The starting design is a 72-residue minibinder set against a mostly helical face of the ribonuclease VapC from a Gemmatimonadota bacterium.

Target sequence: MPAPLFVDTSAWVALVHARDQRHDRARRTWSALTRARREVVTTSFILAECHGLLARRLGVEAGVVFLDAFATARDRRIVWVDEDVTNAAVDRWLRRYRDRILSLTDAVSFEVMQREGLQDAFAFDEDFERVGFTVV

Starting binder sequence: MKAEEYVKEVLEAGNGYAKALVKFLAKASPEDARNFLLLAFPEEGEEFFELYLSVPEEERKEFAKIVEELEK

Here is the predicted structure of the unmutated complex.
């Protein structure tokens, strides 16, 4: 069985927002993952980013409906980010990659992926590949 | 149909999920509605989208008004 796939903000937004330029690609990737029944992992920081973006672009209810979809789905795991993960993400990723502007959300994503041994990410953010992950 | 009574029962059971969904679907484009329904209901999403398409836009707006009245 394949390892769980990490899903980034850019992929979630592309998947649910029909006018996102990457929507068709995101939909095809998601269909393949669903057909294979591959488990996905995301973080509470990513969900917060998605909520803000979707509420701003599609209205207040869109942000809430997006979050509610995670309350009902069994194929999606949320890593609830705590102080330990956050501090490690700052030390390992933000301090190390000083020649780039990494967001804290990205640094936390990289830390979670490393801790859980995840190699594959569903993302449209170049930084995932640059730090050594595989983008699907 | 008995859609109004169904909406009231769901809302009175305290299911906030249904409230947001009803209001979102009243304003969403068909393409966005489909994407959110498929995300929320991996197995039933296409069936729920067909139901969404079968309900006239005016009726979907009426369901949202019912939700807003019950939230007051």
């Amino acid at each position: 069985m394949p390892a769980p796939l990490f899903v980034d903000t850019s992929a979630w937004v592309a998947l649910v927002h029909a006018r996102d330029q990457r929507h068709d690609r995101a939909r095809r990737t998601w269909s393949a993952l669903t057909r294979a029944r591959r488990e996905v992992v995301t973080t509470s920081f990513i969900l917060a980013e998605c909520h803000g973006l979707l509420a701003r672009r599609l209205g207040v209810e869109a942000g809430v409906v997006f979050l509610d979809a995670f309350a009902t789905a069994r194929d999606r795991r949320i890593v609830w980010v705590d102080e330990d993960v956050t501090n490690a993400a700052v030390d390992r990723w933000l301090r190390r990659y000083r020649d780039r502007i990494l967001s804290l959300t990205d640094a936390v994503s990289f830390e979670v992926m490393q801790r859980e041994g995840l190699q594959d990410a569903f993302a449209f953010d170049e930084d995932f590949e640059r730090v050594g992950f595989t983008v699907v | 149909m008995k859609a109004e009574e169904y909406v009231k029962e769901v809302l009175e059971a305290g299911n906030g999920y249904a409230k947001a969904l009803v209001k979102f679907l009243a304003k969403a484009s068909p393409e966005d509605a489909r994407n959110f329904l498929l995300l929320a209901f991996p197995e039933e999403g296409e069936e729920f989208f067909e139901l969404y398409l079968s309900v006239p836009e005016e009726e979907r707006k009426e369901f949202a008004k019912i939700v807003e009245e019950l939230e007051k």

The binder's second helix lays A20, L21, K23 and F24 along the target's E61, A62, V64 and V65, while Y17, in the preceding loop, rests on the target's D68 and T72. From the third helix, F36, L39 and A40 cover a hydrophobic patch that includes the target's V16, L54, L58, F66 and A69. All structures here, and every gain, loss or tie, are computed rather than measured.

Is L21A a good idea or a bad idea for binding? A bad idea: predicted binding drops. Alanine still touches the target's V65, but probably covers it less fully than leucine. Elsewhere, the binder's K23 loses its salt bridge to the target's E61, and the binder's N35 gains a hydrogen bond to the target's H23.

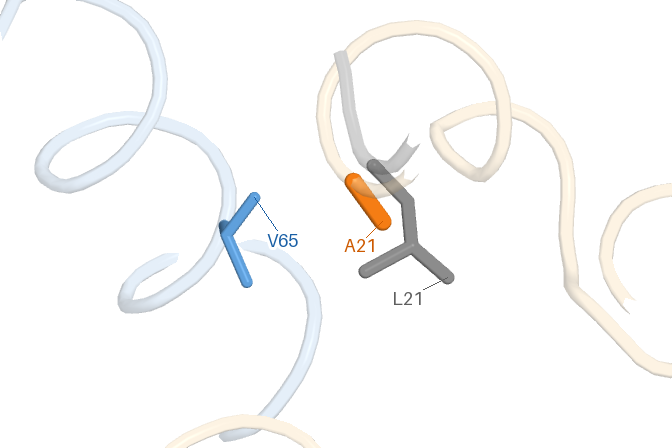
L21A beside the target's V65, with the old side chain gray, the new one orange and target residues blue. Throughout, dashed lines are the polar contacts of just the one model drawn; the discussion ignores those that don't recur across predictions.

How does A40M affect the binder's recognition of its target? Predicted recognition improves. Alanine meets only the target's A69, whereas the longer, flexible methionine also reaches D68, plausibly filling spare room. The binder's R34 also moves away from the like charge of the target's R27. A40M is carried forward into the best design so far.

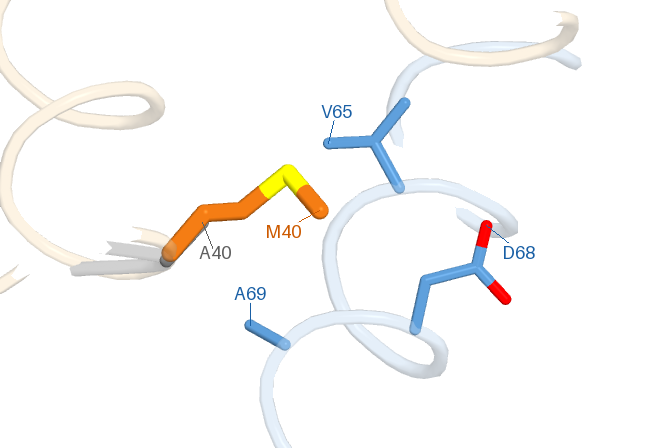
A40M with the target's V65, D68 and A69.

Weaker or stronger: the binder with Y17K? Neither, by prediction. Tyrosine lies against the target's D68, A71 and T72, while lysine keeps only D68, and the binder's A20 slips off the target's V64. The ring appears dispensable, and the substitution is not kept.

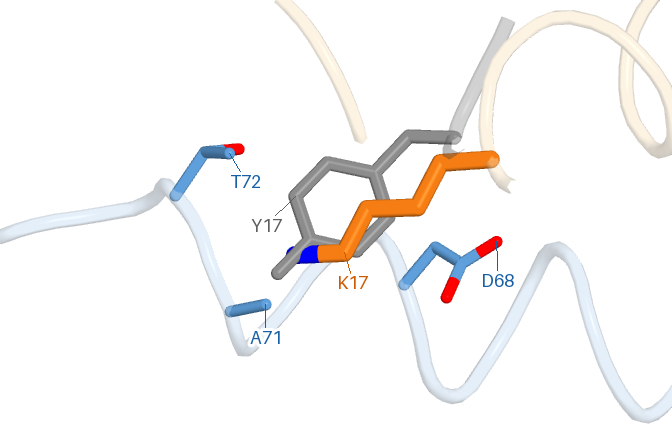
Y17K with the target's D68, A71 and T72.

If we make A20R, do we lose affinity? No, predicted affinity holds. Arginine keeps alanine's contact with the target's V64 and adds a salt bridge to D68. Other contacts reshuffle: the binder's Y17 leaves D68, and its F24 leaves the target's V65. Such losses may cancel the new charge pair, and A20 stays.

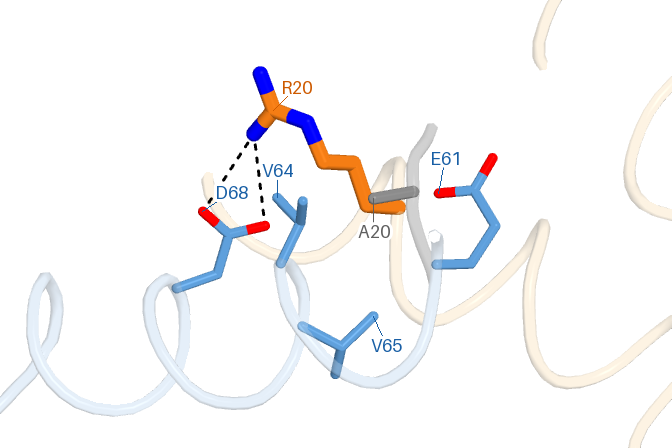
A20R with the target's E61, V64, V65 and D68.

Is E9K good or bad for binding? Good: predicted affinity rises sharply. Position 9, in the binder's first helix, has no steady target contact as either glutamate or lysine. The binder's N35 gains a hydrogen bond to the target's H23, but its F24 and F36 shed some packing, and its R34 again nears the target's R27. These contacts do not explain the gain; the charge reversal may act through the binder's fold or overall electrostatics. E9K joins A40M in the best design so far.

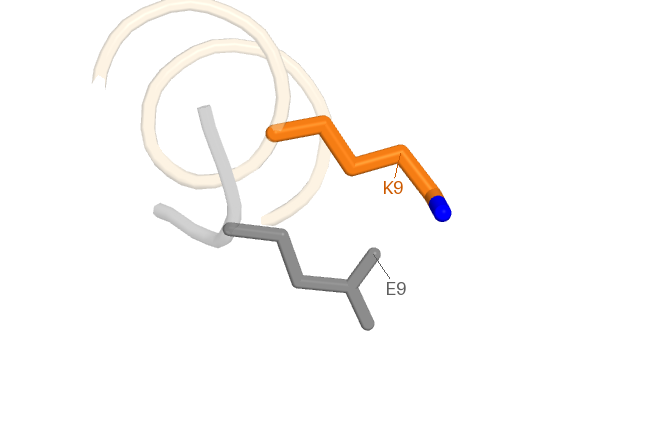
E9K, with the old binder laid onto the new pose and no target residue near enough to draw.

What does L39K do to recognition of the target? Recognition suffers badly in the prediction. Leucine, on the third helix, nestles against the target's V16, F66 and A69. Lysine keeps the backbone hydrogen bond to the target's R76 and reaches W12, but loses A69 and brings a positive charge close to R76. A charge among hydrophobic groups, beside another of the same sign, is probably costly. The binder's E43 also loses a salt bridge to the target's R37.

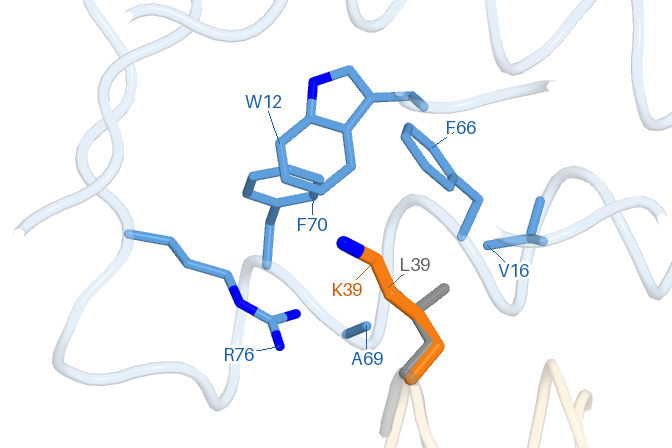
L39K with the target's W12, V16, F66, A69 and R76.

Does F24N make the binder weaker or stronger? Much weaker, as modelled. Phenylalanine packs on the target's A62; asparagine touches both A62 and E61, but a small polar amide is likely a poor replacement for a broad nonpolar ring. The binder's F36 also comes away from the target's L54, and the E43 salt bridge disappears.

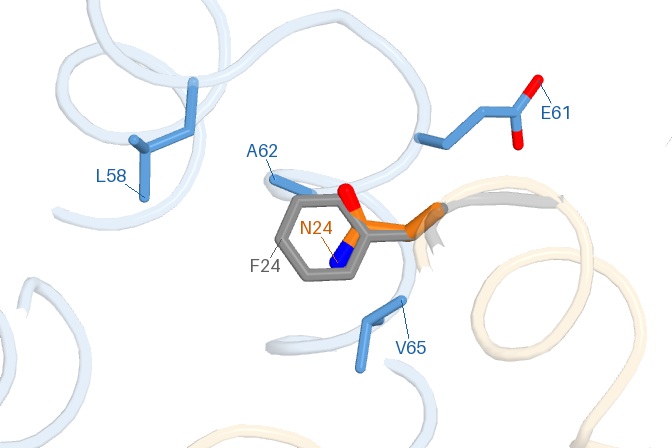
F24N with the target's L58, E61, A62 and V65.

Does M40Y cost us affinity? Yes, predicted affinity falls. Tyrosine keeps methionine's contacts with the target's D68 and A69 and adds packing and a backbone hydrogen bond with T72, while the binder's Y17 loses its hold on T72. The rigid ring may crowd a space that suits a flexible chain, so methionine remains.

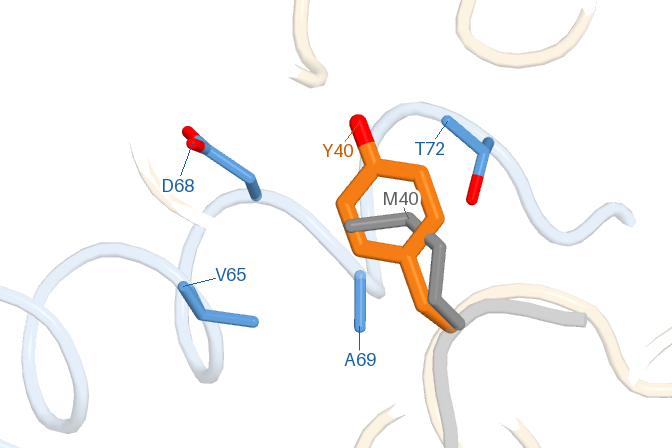
M40Y with the target's D68, A69 and T72.

Is L21V a good move or a bad one? A bad one, since computed binding drops. Valine still meets the target's V65, and the binder's A20 now touches it too. However, valine is shorter than leucine and branches next to the backbone, which helices tend to disfavor. As with alanine, limited reach may be the problem.

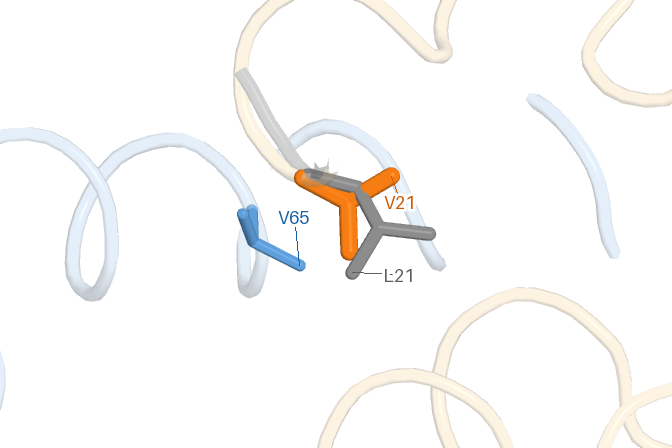
L21V beside the target's V65.

How is recognition affected by A20G? It is predicted to suffer. Alanine's methyl group sits on the target's V64, whereas glycine only grazes E61, V65 and D68, and the binder's F36 loses the target's L54. Removing the side chain probably sacrifices packing and loosens the second helix.

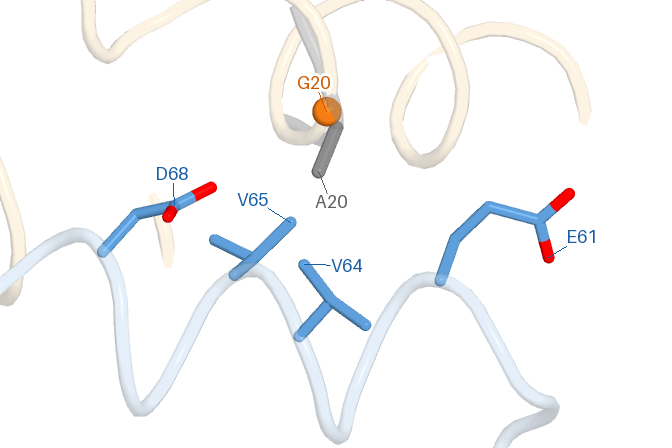
A20G with the target's E61, V64, V65 and D68.

Weaker or stronger with L39I? Weaker, the prediction says. Isoleucine retains the target's V16 and the backbone hydrogen bond to R76, but trades F66 and A69 for W12, W30 and packing on R76. The two side chains are equal in size and both hydrophobic, so shape seems to matter here.

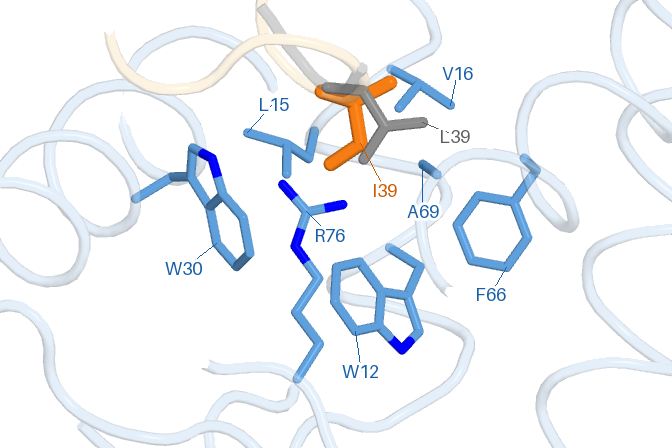
L39I with the target's W12, V16, W30, F66, A69 and R76.

If we make K23R, is affinity lost? No, it is expected to hold. Both positive side chains lie against the target's E61, so little changes locally. The binder's E43 loses its salt bridge to the target's R37 without an evident penalty. Lysine stays.

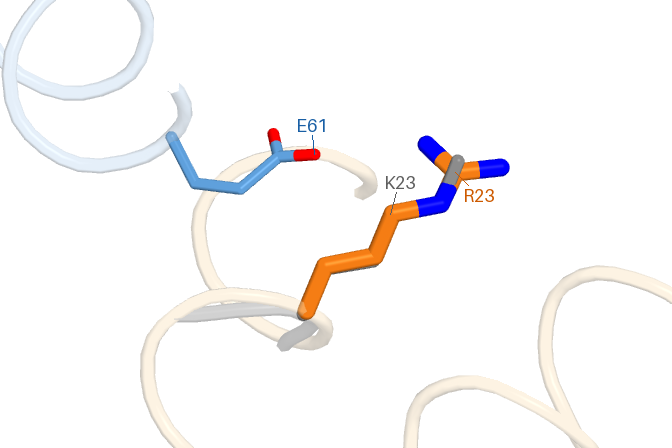
K23R beside the target's E61.

Is L39Y a good idea for binding, or a bad one? A bad one: predicted binding drops steeply. Tyrosine keeps the backbone hydrogen bond to the target's R76 but abandons V16, F66 and A69 for L15, R27 and W30. The binder's M40 shifts from the target's D68 toward W12 and V16, and the E43 salt bridge is lost. Perhaps the polar hydroxyl cannot settle where leucine sits and turns the ring away.

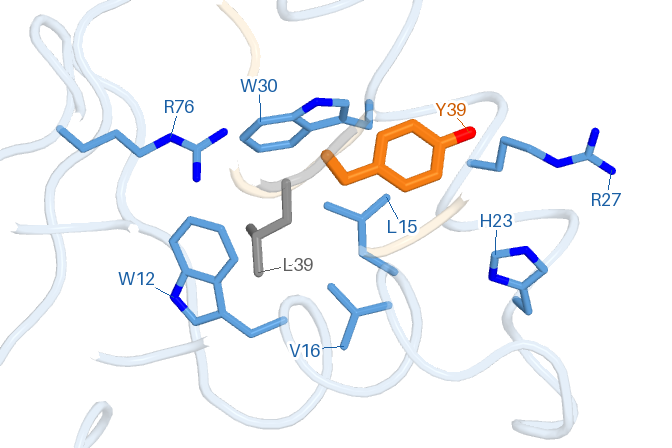
L39Y with the target's L15, V16, R27, W30 and R76.

What effect does A20I have on recognition? Modelled recognition looks essentially the same. Isoleucine extends alanine's contact with the target's V64 to E61 and V65. The binder's K27 forms a salt bridge to E61 as its K23 lets go, and its F36 loses the target's L54. As with arginine, a larger side chain fits without paying off, and A20 remains.

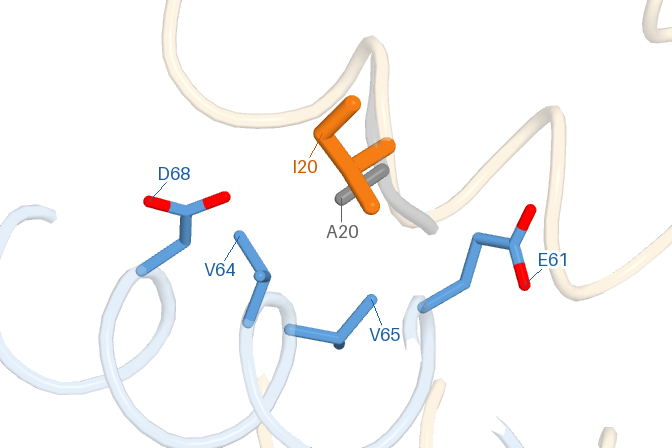
A20I with the target's E61, V64, V65 and D68.

Is the binder weaker or stronger with L39F? Neither, in the model. Phenylalanine preserves leucine's contacts with the target's V16, F66 and A69 and the backbone hydrogen bond to R76, while adding packing on W12, L15 and R76. The binder's F36 loses the target's L54. Leucine stays, but the contrast with tyrosine suggests that the hydroxyl, more than the ring, causes trouble here.

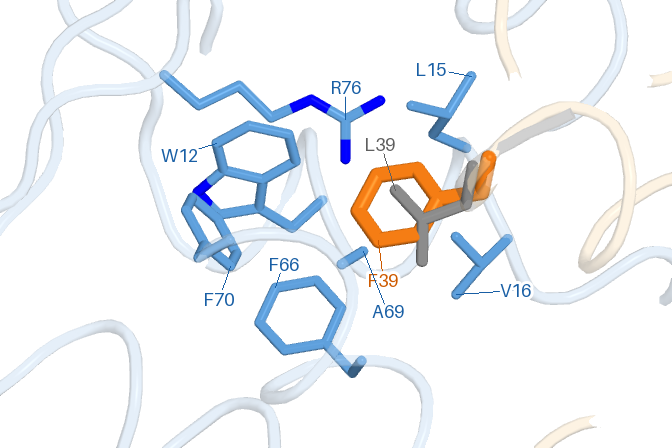
L39F with the target's W12, L15, V16, F66, A69 and R76.

Do we lose affinity by making L21M? No, computed affinity is maintained. Methionine packs on the target's V65 as leucine does, and the binder's L39 picks up the target's W12 and R76. A sufficiently long nonpolar chain appears to serve, though with no advantage over leucine, which is retained.

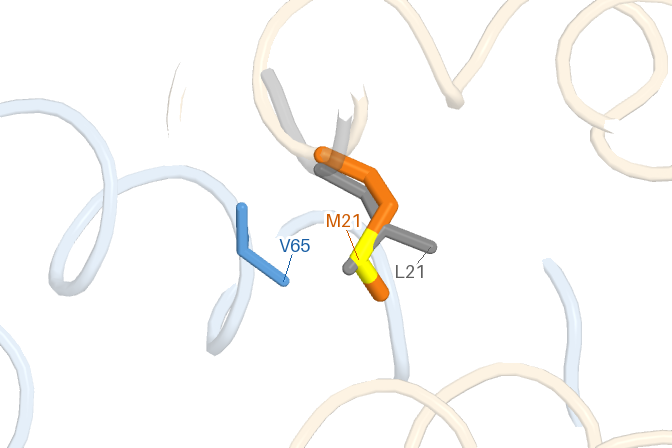
L21M beside the target's V65.

Good idea or bad idea: Y17F? Neither, really; predicted binding holds steady. Phenylalanine keeps tyrosine's contacts with the target's A71 and T72 and also touches D68. The hydroxyl seems to contribute little at this tolerant loop position, and the best design so far is unchanged.

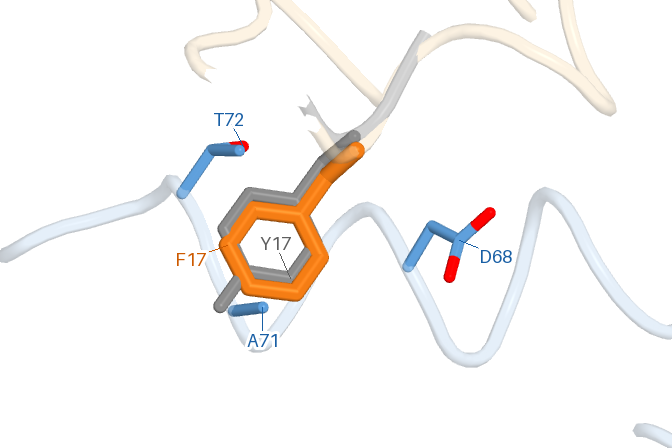
Y17F with the target's D68, A71 and T72.

How well does the binder recognize its target after F36Y? Less well, by prediction. Phenylalanine sits among the target's V16, L54, L58, A62 and V65. Tyrosine gains a hydrogen bond to the backbone of A62 but loses L54. That bond probably fails to repay the cost of burying a hydroxyl in such oily surroundings.

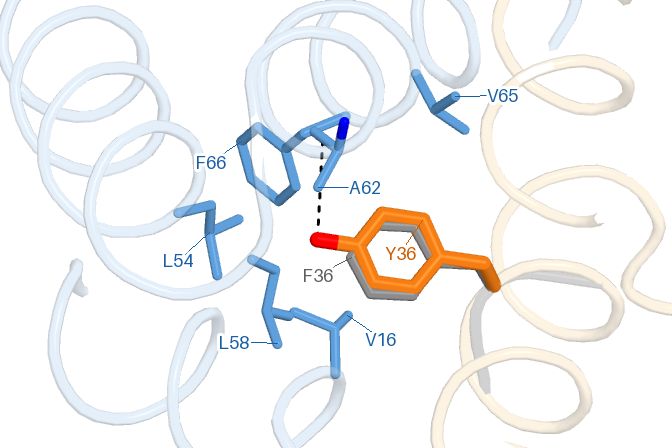
F36Y with the target's V16, L54, L58, A62 and V65.

Weaker or stronger: the binder carrying L21Q? Far weaker, as computed. Glutamine still touches the target's V65, so the contacts alone do not explain the drop. It is about as long as the tolerated methionine, which suggests that its polar amide is unwelcome against valine, or perhaps against the binder's own core.

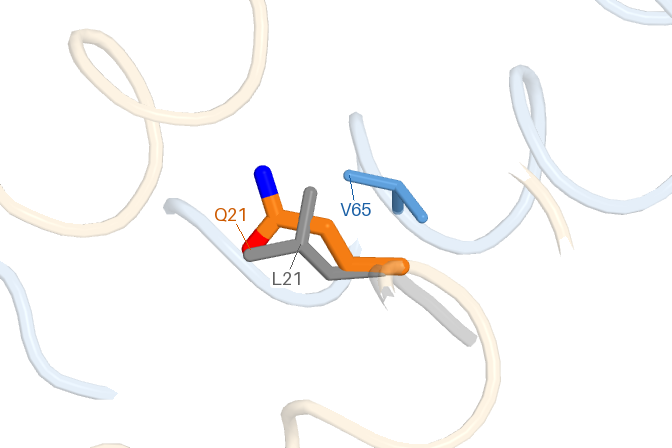
L21Q beside the target's V65.

The best design overall carries E9K/A40M. It is predicted to bind far better than the starting design, and its interface is modelled with confidence.

Final binder sequence: MKAEEYVKKVLEAGNGYAKALVKFLAKASPEDARNFLLLMFPEEGEEFFELYLSVPEEERKEFAKIVEELEK

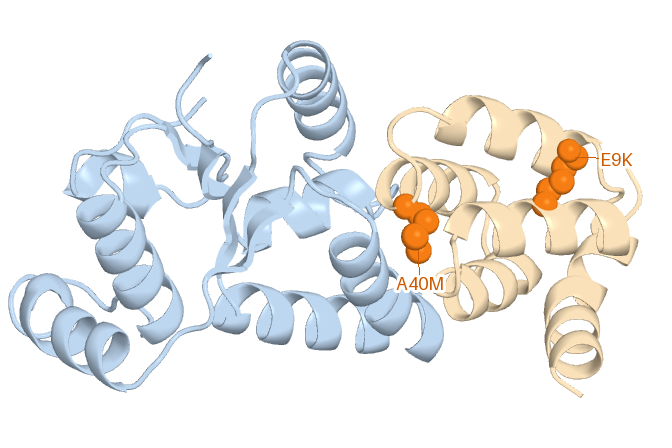
The whole final complex, with the target pale blue, the binder pale orange and the side chains of E9K/A40M as orange spheres.

The predictions favor a binder that covers this target's hydrophobic patch with well-fitted nonpolar side chains. On the third helix, that means phenylalanine at 36 against the target's V16, L54, L58, A62 and V65; leucine or phenylalanine at 39 against V16, F66 and A69; and methionine at 40 against D68 and A69. On the second helix, they favor leucine or methionine at 21 against the target's V65, and phenylalanine at 24 against A62. Lysine at binder position 9 is strongly favored over glutamate, although it has no steady contact with the target.

Binder positions 17, 20 and 23 allow more freedom, provided 20 keeps a side chain. The predictions discourage polar or charged groups at 21, 24, 36 and 39, short side chains at 21, isoleucine at 39 and tyrosine at 40. An extra hydrogen bond or salt bridge brings no reliable predicted gain, so preserving the hydrophobic fit comes first.